The starting design is an antibody Fv directed at DNA damage-inducible protein I.

Target sequence: MRIELVISRTKQLPEGAVPALEKELITRLQNQYENCNLTIRRGSQDDLSIVGAADGDKKRIQSILQETWESADDWFYAY

Starting design: VH: QVQLVQSGAEVKKPGASVKVSCKAFGYNSDVLTIHWVRQAPGQGLEWVGWINAIFGVANYAQKFQGRVTMTRDTSISTAYMELSRLRSDDTAVYYCARFRYRLGALDIWGQGTMVTVSS VL: DIQMTQSPSSVSASVGDRVTIACRASESISNNLNWYQQRPGKAPQLLIYAASNLQSGVPSRFSGSGSGTDFTLTINSLQPEDFATYYCQQKYDSPLTFGGGTKLEIK

Predicted complex (target, then binder):
Amino acid sequence: MRIELVISRTKQLPEGAVPALEKELITRLQNQYENCNLTIRRGSQDDLSIVGAADGDKKRIQSILQETWESADDWFYAY
Amino acid sequence: QVQLVQSGAEVKKPGASVKVSCKAFGYNSDVLTIHWVRQAPGQGLEWVGWINAIFGVANYAQKFQGRVTMTRDTSISTAYMELSRLRSDDTAVYYCARFRYRLGALDIWGQGTMVTVSS
Amino acid sequence: DIQMTQSPSSVSASVGDRVTIACRASESISNNLNWYQQRPGKAPQLLIYAASNLQSGVPSRFSGSGSGTDFTLTINSLQPEDFATYYCQQKYDSPLTFGGGTKLEIK
């Protein structure tokens, strides 16, 4: 299973945001899926690509993304 | 100590747009998740949506989908809510509030911004 | 959407009284229930989160209880500053929804 998340280059992000999101998101995904590869990059538009997943798994992955963003005040600065 | 300070009152005509700001003080980073909640005169509280300041990811109540846009400027620790195609029933006080995921609650509130929509 | 129903819609009470305010969710929300106080002309303030936990700085005369669908806010020995409107709010599912409010007035 491979997941690519593209964050628009036009979005202003704090320093270290992409590495922090990558660490947190891969941890959450690997709790659910053993063979999960995540790539996060800056690009022209926001995009999410999921390859090698069933439709039920795609919905689950989208939910994991949503929860990760909602809880950013908990994980961004790490305990 | 976190404090949220909102922009001043607005008077608008139907069909116009309004943009309300919410500036955060007391933190040196822009990690806050900000919720927007409105209250029509004499009425209860209605959730509008939230924005995560770090990534600019927003989620809106279905009722406002297509009319509301939430943005932020991390360089000045400020979140924004813009509501378009205003109508008279959009008249309300609009609050921003910090969401604390560990509490599951809105623990710090701005003072509110009155938006009046009248012809 | 999860509907939150508060009762009563208003209550008259005297300083020193004990007041109980009820909140009912349209489906089970476990302990995902918050209480807010709103004084006239002011923004809401968090009183209680996760059904029963007092927010920092909230007087011990406030308490919350319940789980599932039925929740209660109790105020022991009312003080003059407690005359306000109280809202419950669920955080179990999106959209976040509030009860209709309970206005506590001086007798």

All structures and binding effects here are computed, and only experiments could confirm them. Binder residues are marked VH or VL and numbered sequentially along each chain.

The Fv sits mainly against a helical stretch near the target's C-terminus and the loops beside it. In CDR-H2, VH Trp50 lies against target Gln66 and Glu70, VH Asn52 hydrogen-bonds to the backbone of target Trp69, and VH Val57 rests on that same tryptophan. VH Ile54 meets target Pro14 and Phe76, while VH Phe55 meets target Ala17, Leu21 and Trp75.

CDR-H3 faces an acidic surface, where VH Arg100 and Arg102 form salt bridges with target Asp73 and Asp74, respectively, and VH Tyr101 lies along the helix. VH Val31 in CDR-H1 touches target Tyr77, and framework VH Arg72 hydrogen-bonds to the backbone of target Gln12. This design is the first reference.

## Design 1: VH D30R

VH D30R comes out ahead of the reference in the prediction. The aspartate in CDR-H1 has no lasting contact with the target. Arginine hydrogen-bonds to the backbone of target Asp73 and Phe76 and lies against Asp73 and Tyr77, so its length and positive charge probably suit this acidic region. Elsewhere, VH Leu32 meets target Phe76, VH Thr33 bonds to the backbone of target Glu70, and the VH Phe55 backbone bonds to target Lys11. This design becomes the reference.

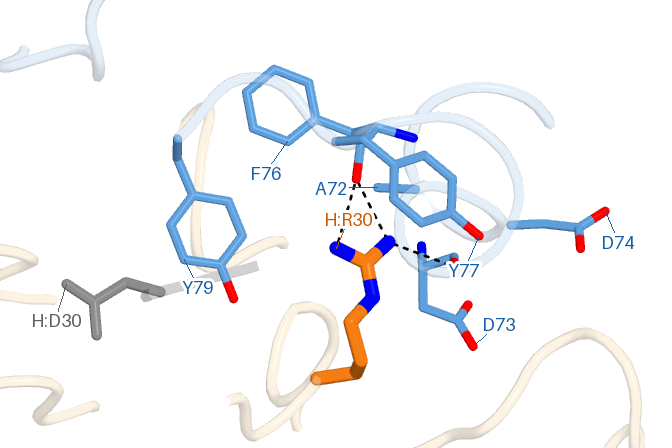
VH D30R, with the old binder laid onto the new pose, showing the old side chain in gray, the new in orange, and target Asp73, Phe76, Tyr77 and neighbors in blue. Only one of the repeated predictions is pictured each time, with dashes for its possible hydrogen bonds; only those that persist from model to model count as bonds in the text.

## Design 2: VH T33P + G56Y

With VH T33P + G56Y, the design comes out far behind in the prediction. In the reference, VH Thr33 bonds to the backbone of target Glu70, and VH Gly56 grazes target Lys11. The variant cannot be placed reliably, so its contacts are unknown. Adding proline or removing glycine could each distort a loop, but this pair does not separate the effects. Neither is kept.

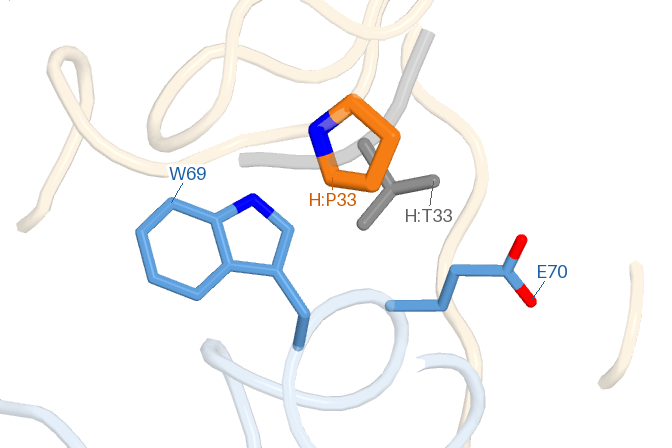
VH T33P beside target Trp69 and Glu70.

## Design 3: VH T33V

The prediction puts VH T33V ahead of the reference. Valine gives up threonine's hydrogen bond to the backbone of target Glu70 and rests against that residue instead, while VH Phe55 gains contact with target Phe76. Threonine and valine have nearly the same shape, which suggests that a snug fit matters more here than a hydroxyl that must shed water on binding. The reference now carries VH D30R + T33V.

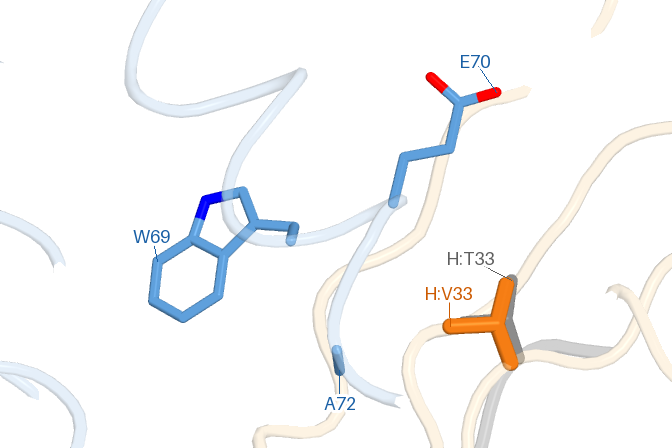
VH T33V with target Trp69, Glu70 and Ala72.

## Design 4: VH N52Y

VH N52Y falls far behind in the prediction. The compact asparagine in CDR-H2 hydrogen-bonds to the backbone of target Trp69, whereas tyrosine yields no dependable model of the complex. A large ring probably cannot fit so close to the helix or reproduce the amide's bond. Asparagine stays.

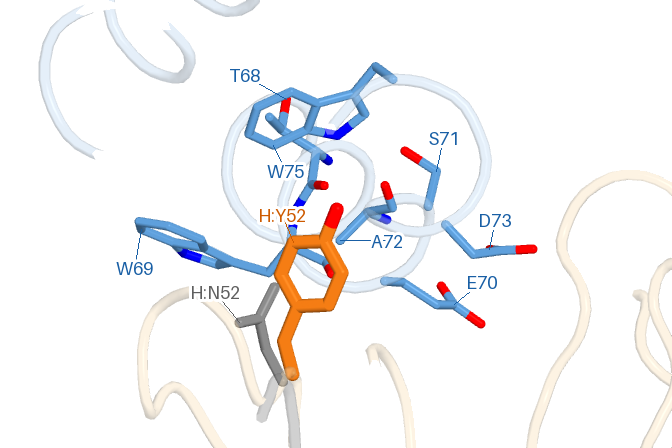
VH N52Y laid onto the reference pose, near target Trp69, Glu70, Ala72 and Trp75.

## Design 5: VH G56Y

On its own, VH G56Y comes out behind in the prediction. Where glycine only grazes target Lys11, tyrosine lies against target Lys11 and Leu13, bonds through its own backbone to Lys11, and bonds to the backbone of Gln12. VH Arg102 also picks up its salt bridge with target Asp74. These added contacts do not explain the result, though the CDR-H2 turn may need glycine's backbone freedom. The reference is unchanged.

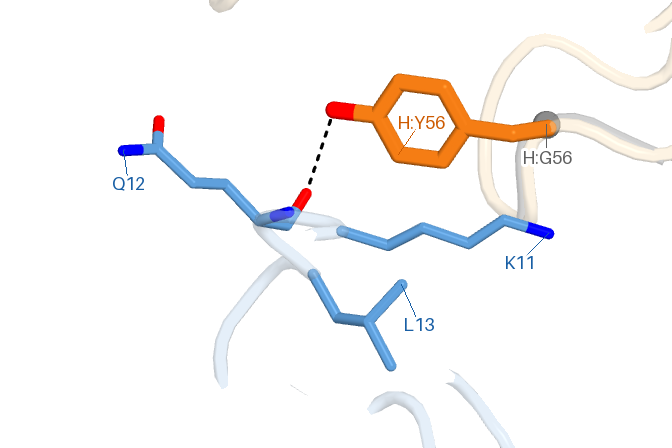
VH G56Y next to target Lys11, Gln12 and Leu13.

## Design 6: VH A53I + Y101W

Together, VH A53I + Y101W come out ahead in the prediction. In CDR-H3, tryptophan loses tyrosine's hydrogen bond to target Glu67 but still covers target Glu67, Ser71 and Asp74, and extends to Glu70. Its backbone keeps the bond to target Asp73. In CDR-H2, VH Ile53 just reaches target Tyr79, where alanine has no persistent contact. VH Ile54 and the backbone of framework VH Thr74 also engage that tyrosine.

The broader ring may cover the helix better, and isoleucine may help settle the target's tail, but neither can be credited alone. Both enter the reference.

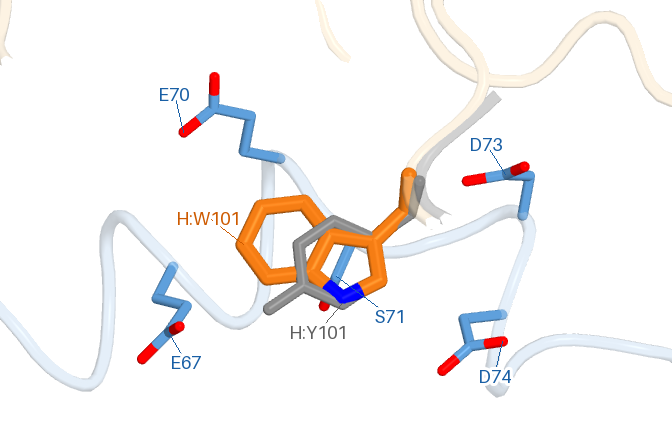
VH Y101W with target Glu67, Glu70, Ser71, Asp73 and Asp74.

## Design 7: VH N52V + W101N

The design with VH N52V + W101N lands far behind in the prediction. VH Val52 touches target Trp69 but cannot make asparagine's hydrogen bond. VH Asn101 adds a bond to target Asp74 while giving up the ring's contact with target Glu67 and Glu70. VH Leu32, Val33 and Phe55 lose target Tyr79, Glu70 and Ile7, respectively, although VH Trp50 gains a bond to target Glu70. The interface appears to loosen, and either substitution could be responsible. Both are dropped.

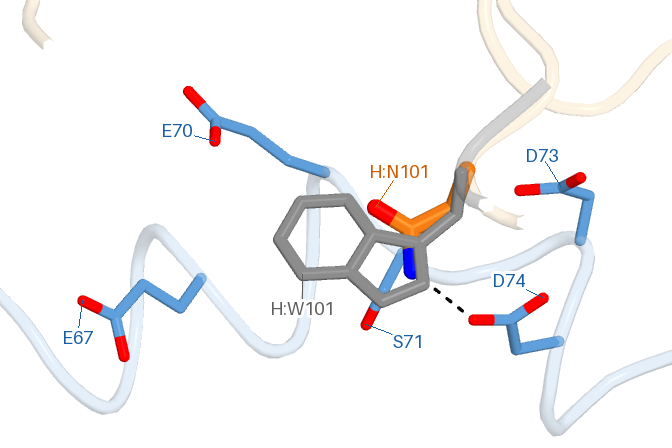
VH W101N alongside target Glu67, Glu70, Ser71, Asp73 and Asp74.

## Design 8: VH N59R

VH N59R comes out about level with the reference in the prediction. At the end of CDR-H2, arginine turns a glancing contact with target Gln66 into a hydrogen bond, and VH Trp50 gains one to target Glu70. Such bonds may only repay the cost of displacing water and ordering a flexible side chain. The substitution is not carried forward.

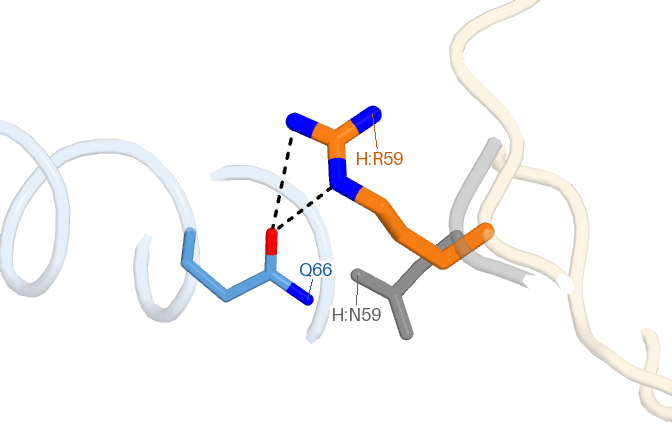
VH N59R and target Gln66.

## Design 9: VH R100H

In the prediction, VH R100H comes out behind. Arginine at this CDR-H3 position forms a salt bridge with target Asp73, which the shorter, mostly neutral histidine hardly reaches. The reference's bridge between VL Lys91 and target Glu70 also disappears, while VH Trp50 gains a bond to that glutamate. Lost charge pairing is the likely cost, and arginine is retained.

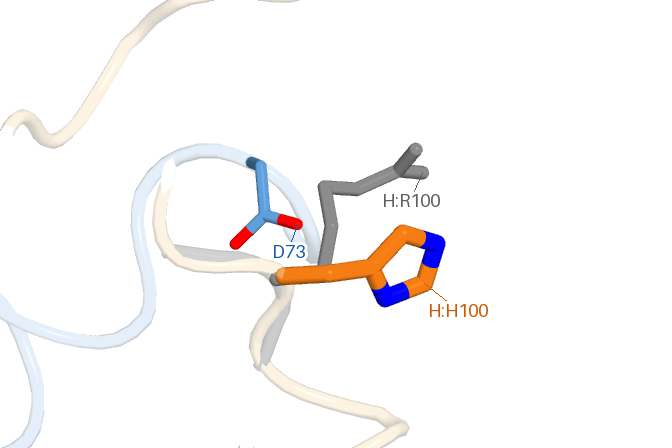
VH R100H beside target Asp73.

## Design 10: VH W50H

VH W50H leaves the design far behind in the prediction. In the reference, tryptophan spans target Trp69 and Glu70. Histidine keeps only the glutamate contact, and VL Lys91 loses its salt bridge to that residue. The smaller, more polar ring probably leaves part of the helix poorly covered. The reference keeps tryptophan.

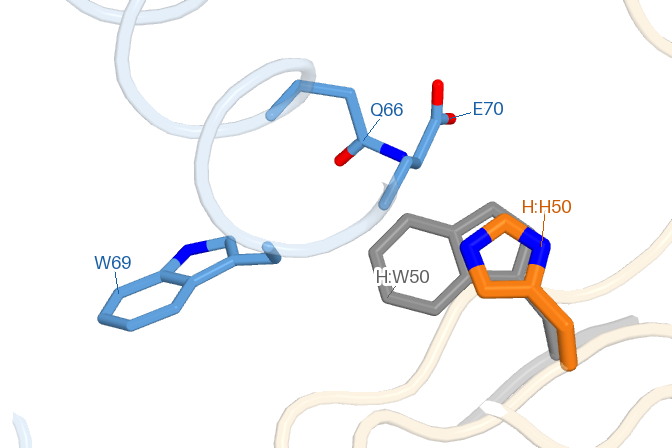
VH W50H with target Gln66, Trp69 and Glu70.

## Design 11: VH N52A

The prediction places VH N52A far behind the reference. Alanine loses the hydrogen bond to the backbone of target Trp69 and makes only faint contact there. The effect reaches CDR-H1, where VH Arg30 loses its hold on target Asp73 and Phe76. New contacts from VH Val31 to target Phe76 and from VH Trp50 to target Glu70 do not compensate. Asparagine seems to help position both loops, and it stays.

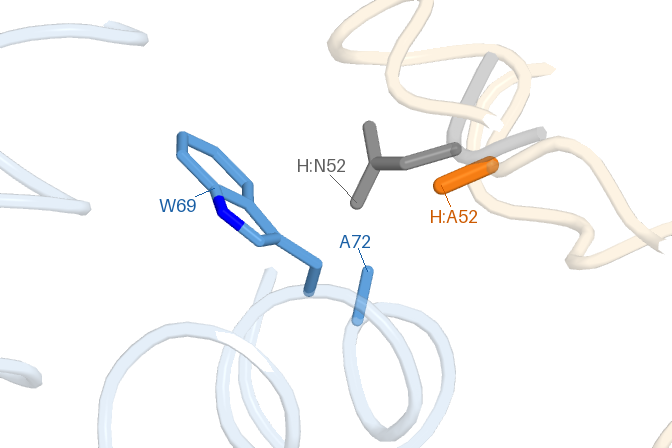
VH N52A near target Trp69 and Ala72.

## Design 12: VH F55L

VH F55L comes out far behind in the prediction. In the reference, this CDR-H2 phenylalanine sits in a hydrophobic pocket formed by target Ile7, Ala17, Leu21, Trp69, Trp75 and Phe76. With leucine, the modelled placement is too uncertain to read contacts from. Leucine is also nonpolar, but probably lacks the reach and flat face to fill the pocket. It is not kept.

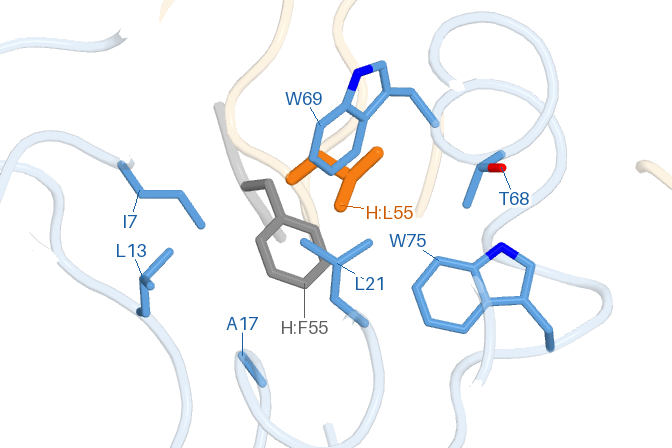
VH F55L laid onto the reference pose, among target Ile7, Ala17, Leu21, Trp69 and Trp75.

## Design 13: VH F55W

With VH F55W, the design ends up far behind in the prediction. Phenylalanine's pocket contacts give way to a complex with no trustworthy arrangement. Tryptophan preserves aromatic character, but its fused rings are probably too wide for the space between the target's helices. The reference stands.

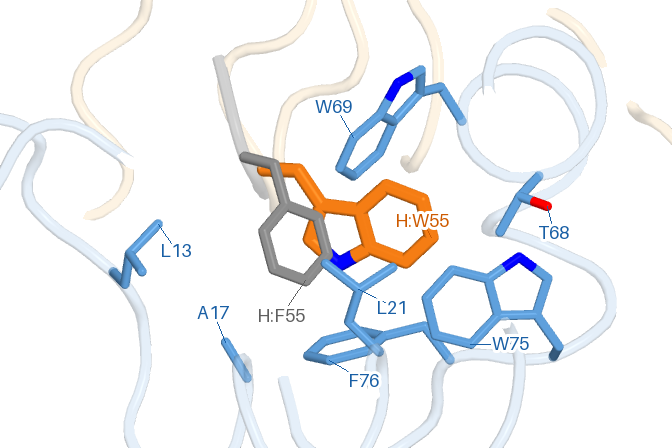
VH F55W laid onto the reference pose, with target Ala17, Leu21, Trp69, Trp75 and Phe76.

## Design 14: VH I54V

VH I54V roughly ties with the reference in the prediction. Valine keeps isoleucine's contacts with target Pro14 and Phe76 but loses target Tyr79, as does the backbone of VH Thr74. A branched nonpolar side chain seems sufficient here, and these contacts with the target's last residue may contribute little. Isoleucine remains.

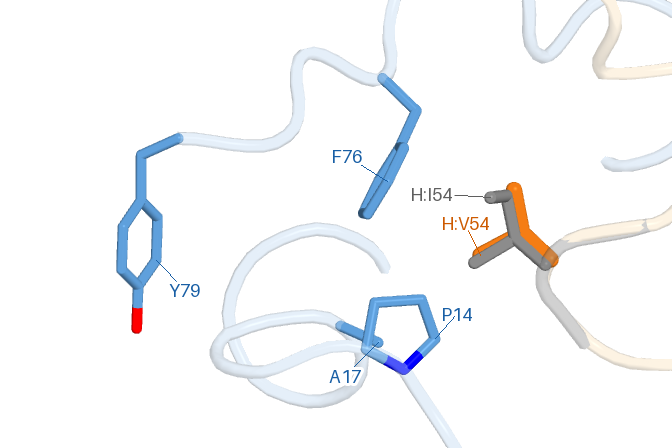
VH I54V beside target Pro14, Ala17, Phe76 and Tyr79.

## Design 15: VH R102K

The prediction has VH R102K about even with the reference. Lysine preserves the CDR-H3 salt bridge with target Asp74 and also lies against that residue. This suggests that positive charge on a long side chain matters more than arginine's particular shape. The reference keeps arginine.

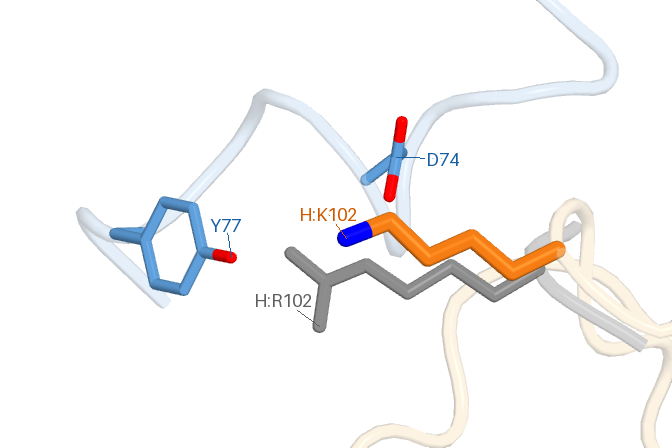
VH R102K with target Asp74 and Tyr77.

## Design 16: VH F55Y

VH F55Y finishes far behind in the prediction. Although tyrosine adds only a hydroxyl to the ring in the hydrophobic pocket, no reliable bound arrangement emerges. That hydroxyl may crowd the pocket or be buried without a partner. Together with leucine and tryptophan, this points to a narrow tolerance for size and polarity. Phenylalanine stays.

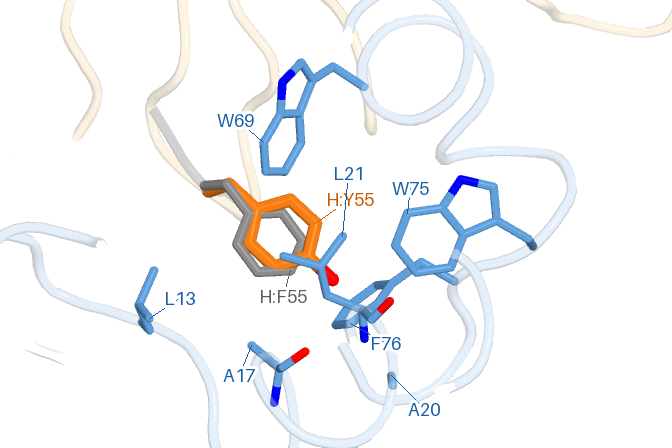
VH F55Y laid onto the reference pose, near target Ala17, Ala20, Leu21, Trp69 and Trp75.

## Design 17: VH L32H + I53W

The pair VH L32H + I53W comes out far behind in the prediction. In the reference, VH Leu32 nestles among target Ala72, Asp73, Phe76 and Tyr79, while VH Ile53 only brushes target Tyr79. The variant has no credible placement. Histidine may be too polar or tryptophan too bulky, but their effects cannot be separated. Neither is adopted.

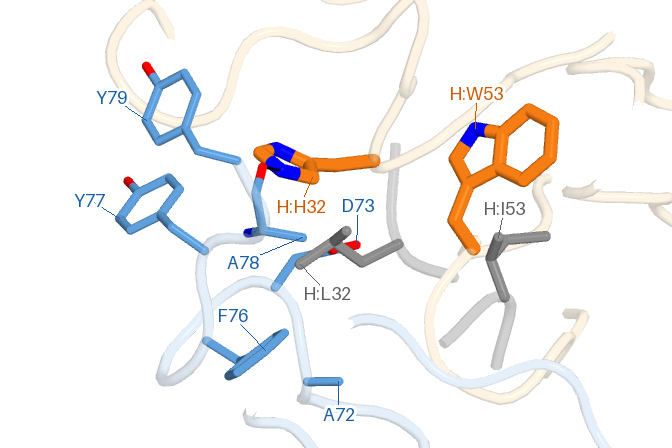
VH L32H + I53W with target Ala72, Asp73, Phe76 and Tyr79.

## Design 18: VH N52D + L103K

VH N52D + L103K puts the design behind in the prediction. VH Asp52 still touches target Trp69 but loses the bond to its backbone, and VH Phe55 loses target Ile7. At VH position 103 in CDR-H3, neither leucine nor lysine makes sustained contact. Aspartate matches asparagine's size but lacks its hydrogen-bond donor and brings negative charge to an acidic surface. That is a plausible cause, although an indirect effect of lysine is not excluded. Both are set aside.

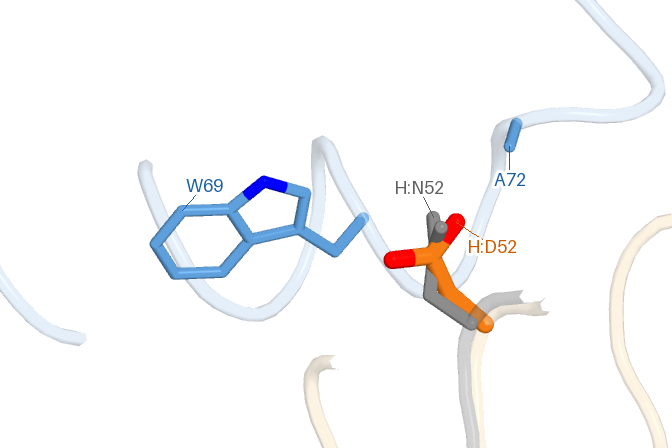
VH N52D beside target Trp69 and Ala72.

## The resulting design

The best design overall is design 6, carrying VH D30R + T33V + A53I + Y101W. It comes out far ahead of the start in the prediction, and its interface is modelled with confidence.

Final sequence: VH: QVQLVQSGAEVKKPGASVKVSCKAFGYNSRVLVIHWVRQAPGQGLEWVGWINIIFGVANYAQKFQGRVTMTRDTSISTAYMELSRLRSDDTAVYYCARFRWRLGALDIWGQGTMVTVSS VL: DIQMTQSPSSVSASVGDRVTIACRASESISNNLNWYQQRPGKAPQLLIYAASNLQSGVPSRFSGSGSGTDFTLTINSLQPEDFATYYCQQKYDSPLTFGGGTKLEIK

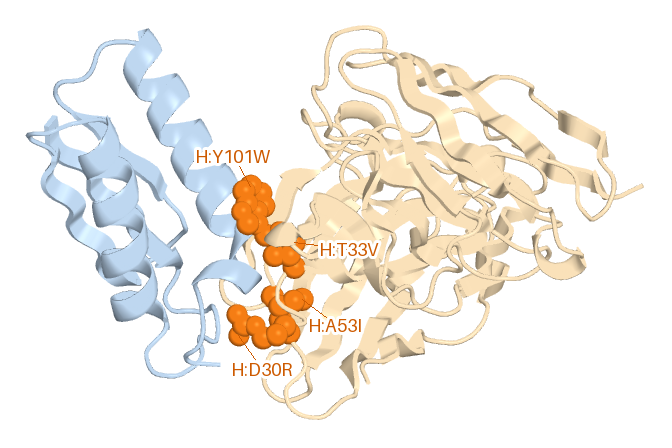
The whole final complex, with the target in pale blue, the binder in pale orange and side chains that differ from the start as orange spheres.

## What the target wants

The predictions favor a closely fitted CDR-H2, with VH Phe55 in the hydrophobic pocket, VH Asn52 bonded to the backbone of target Trp69, and VH Trp50 spread over the helix. Around this core they favor a small nonpolar valine at VH 33, and tryptophan at VH 101 with isoleucine at VH 53, a gain seen only as a pair.

For the region around target Asp73 and Asp74, they favor long, positively charged side chains: arginine at VH 30 and 100, and arginine or lysine at VH 102. VH 54 accepts isoleucine or valine, and VH 59 accepts asparagine or arginine.

The predictions argue against changing the size or polarity of VH Phe55, replacing the amide of VH Asn52, shrinking VH Trp50, removing the charge of VH Arg100, or putting a bulky ring in place of VH Gly56. Extra contacts at the edge do not by themselves improve predicted binding, which appears to depend on a well-fitted core with complementary charge beside it.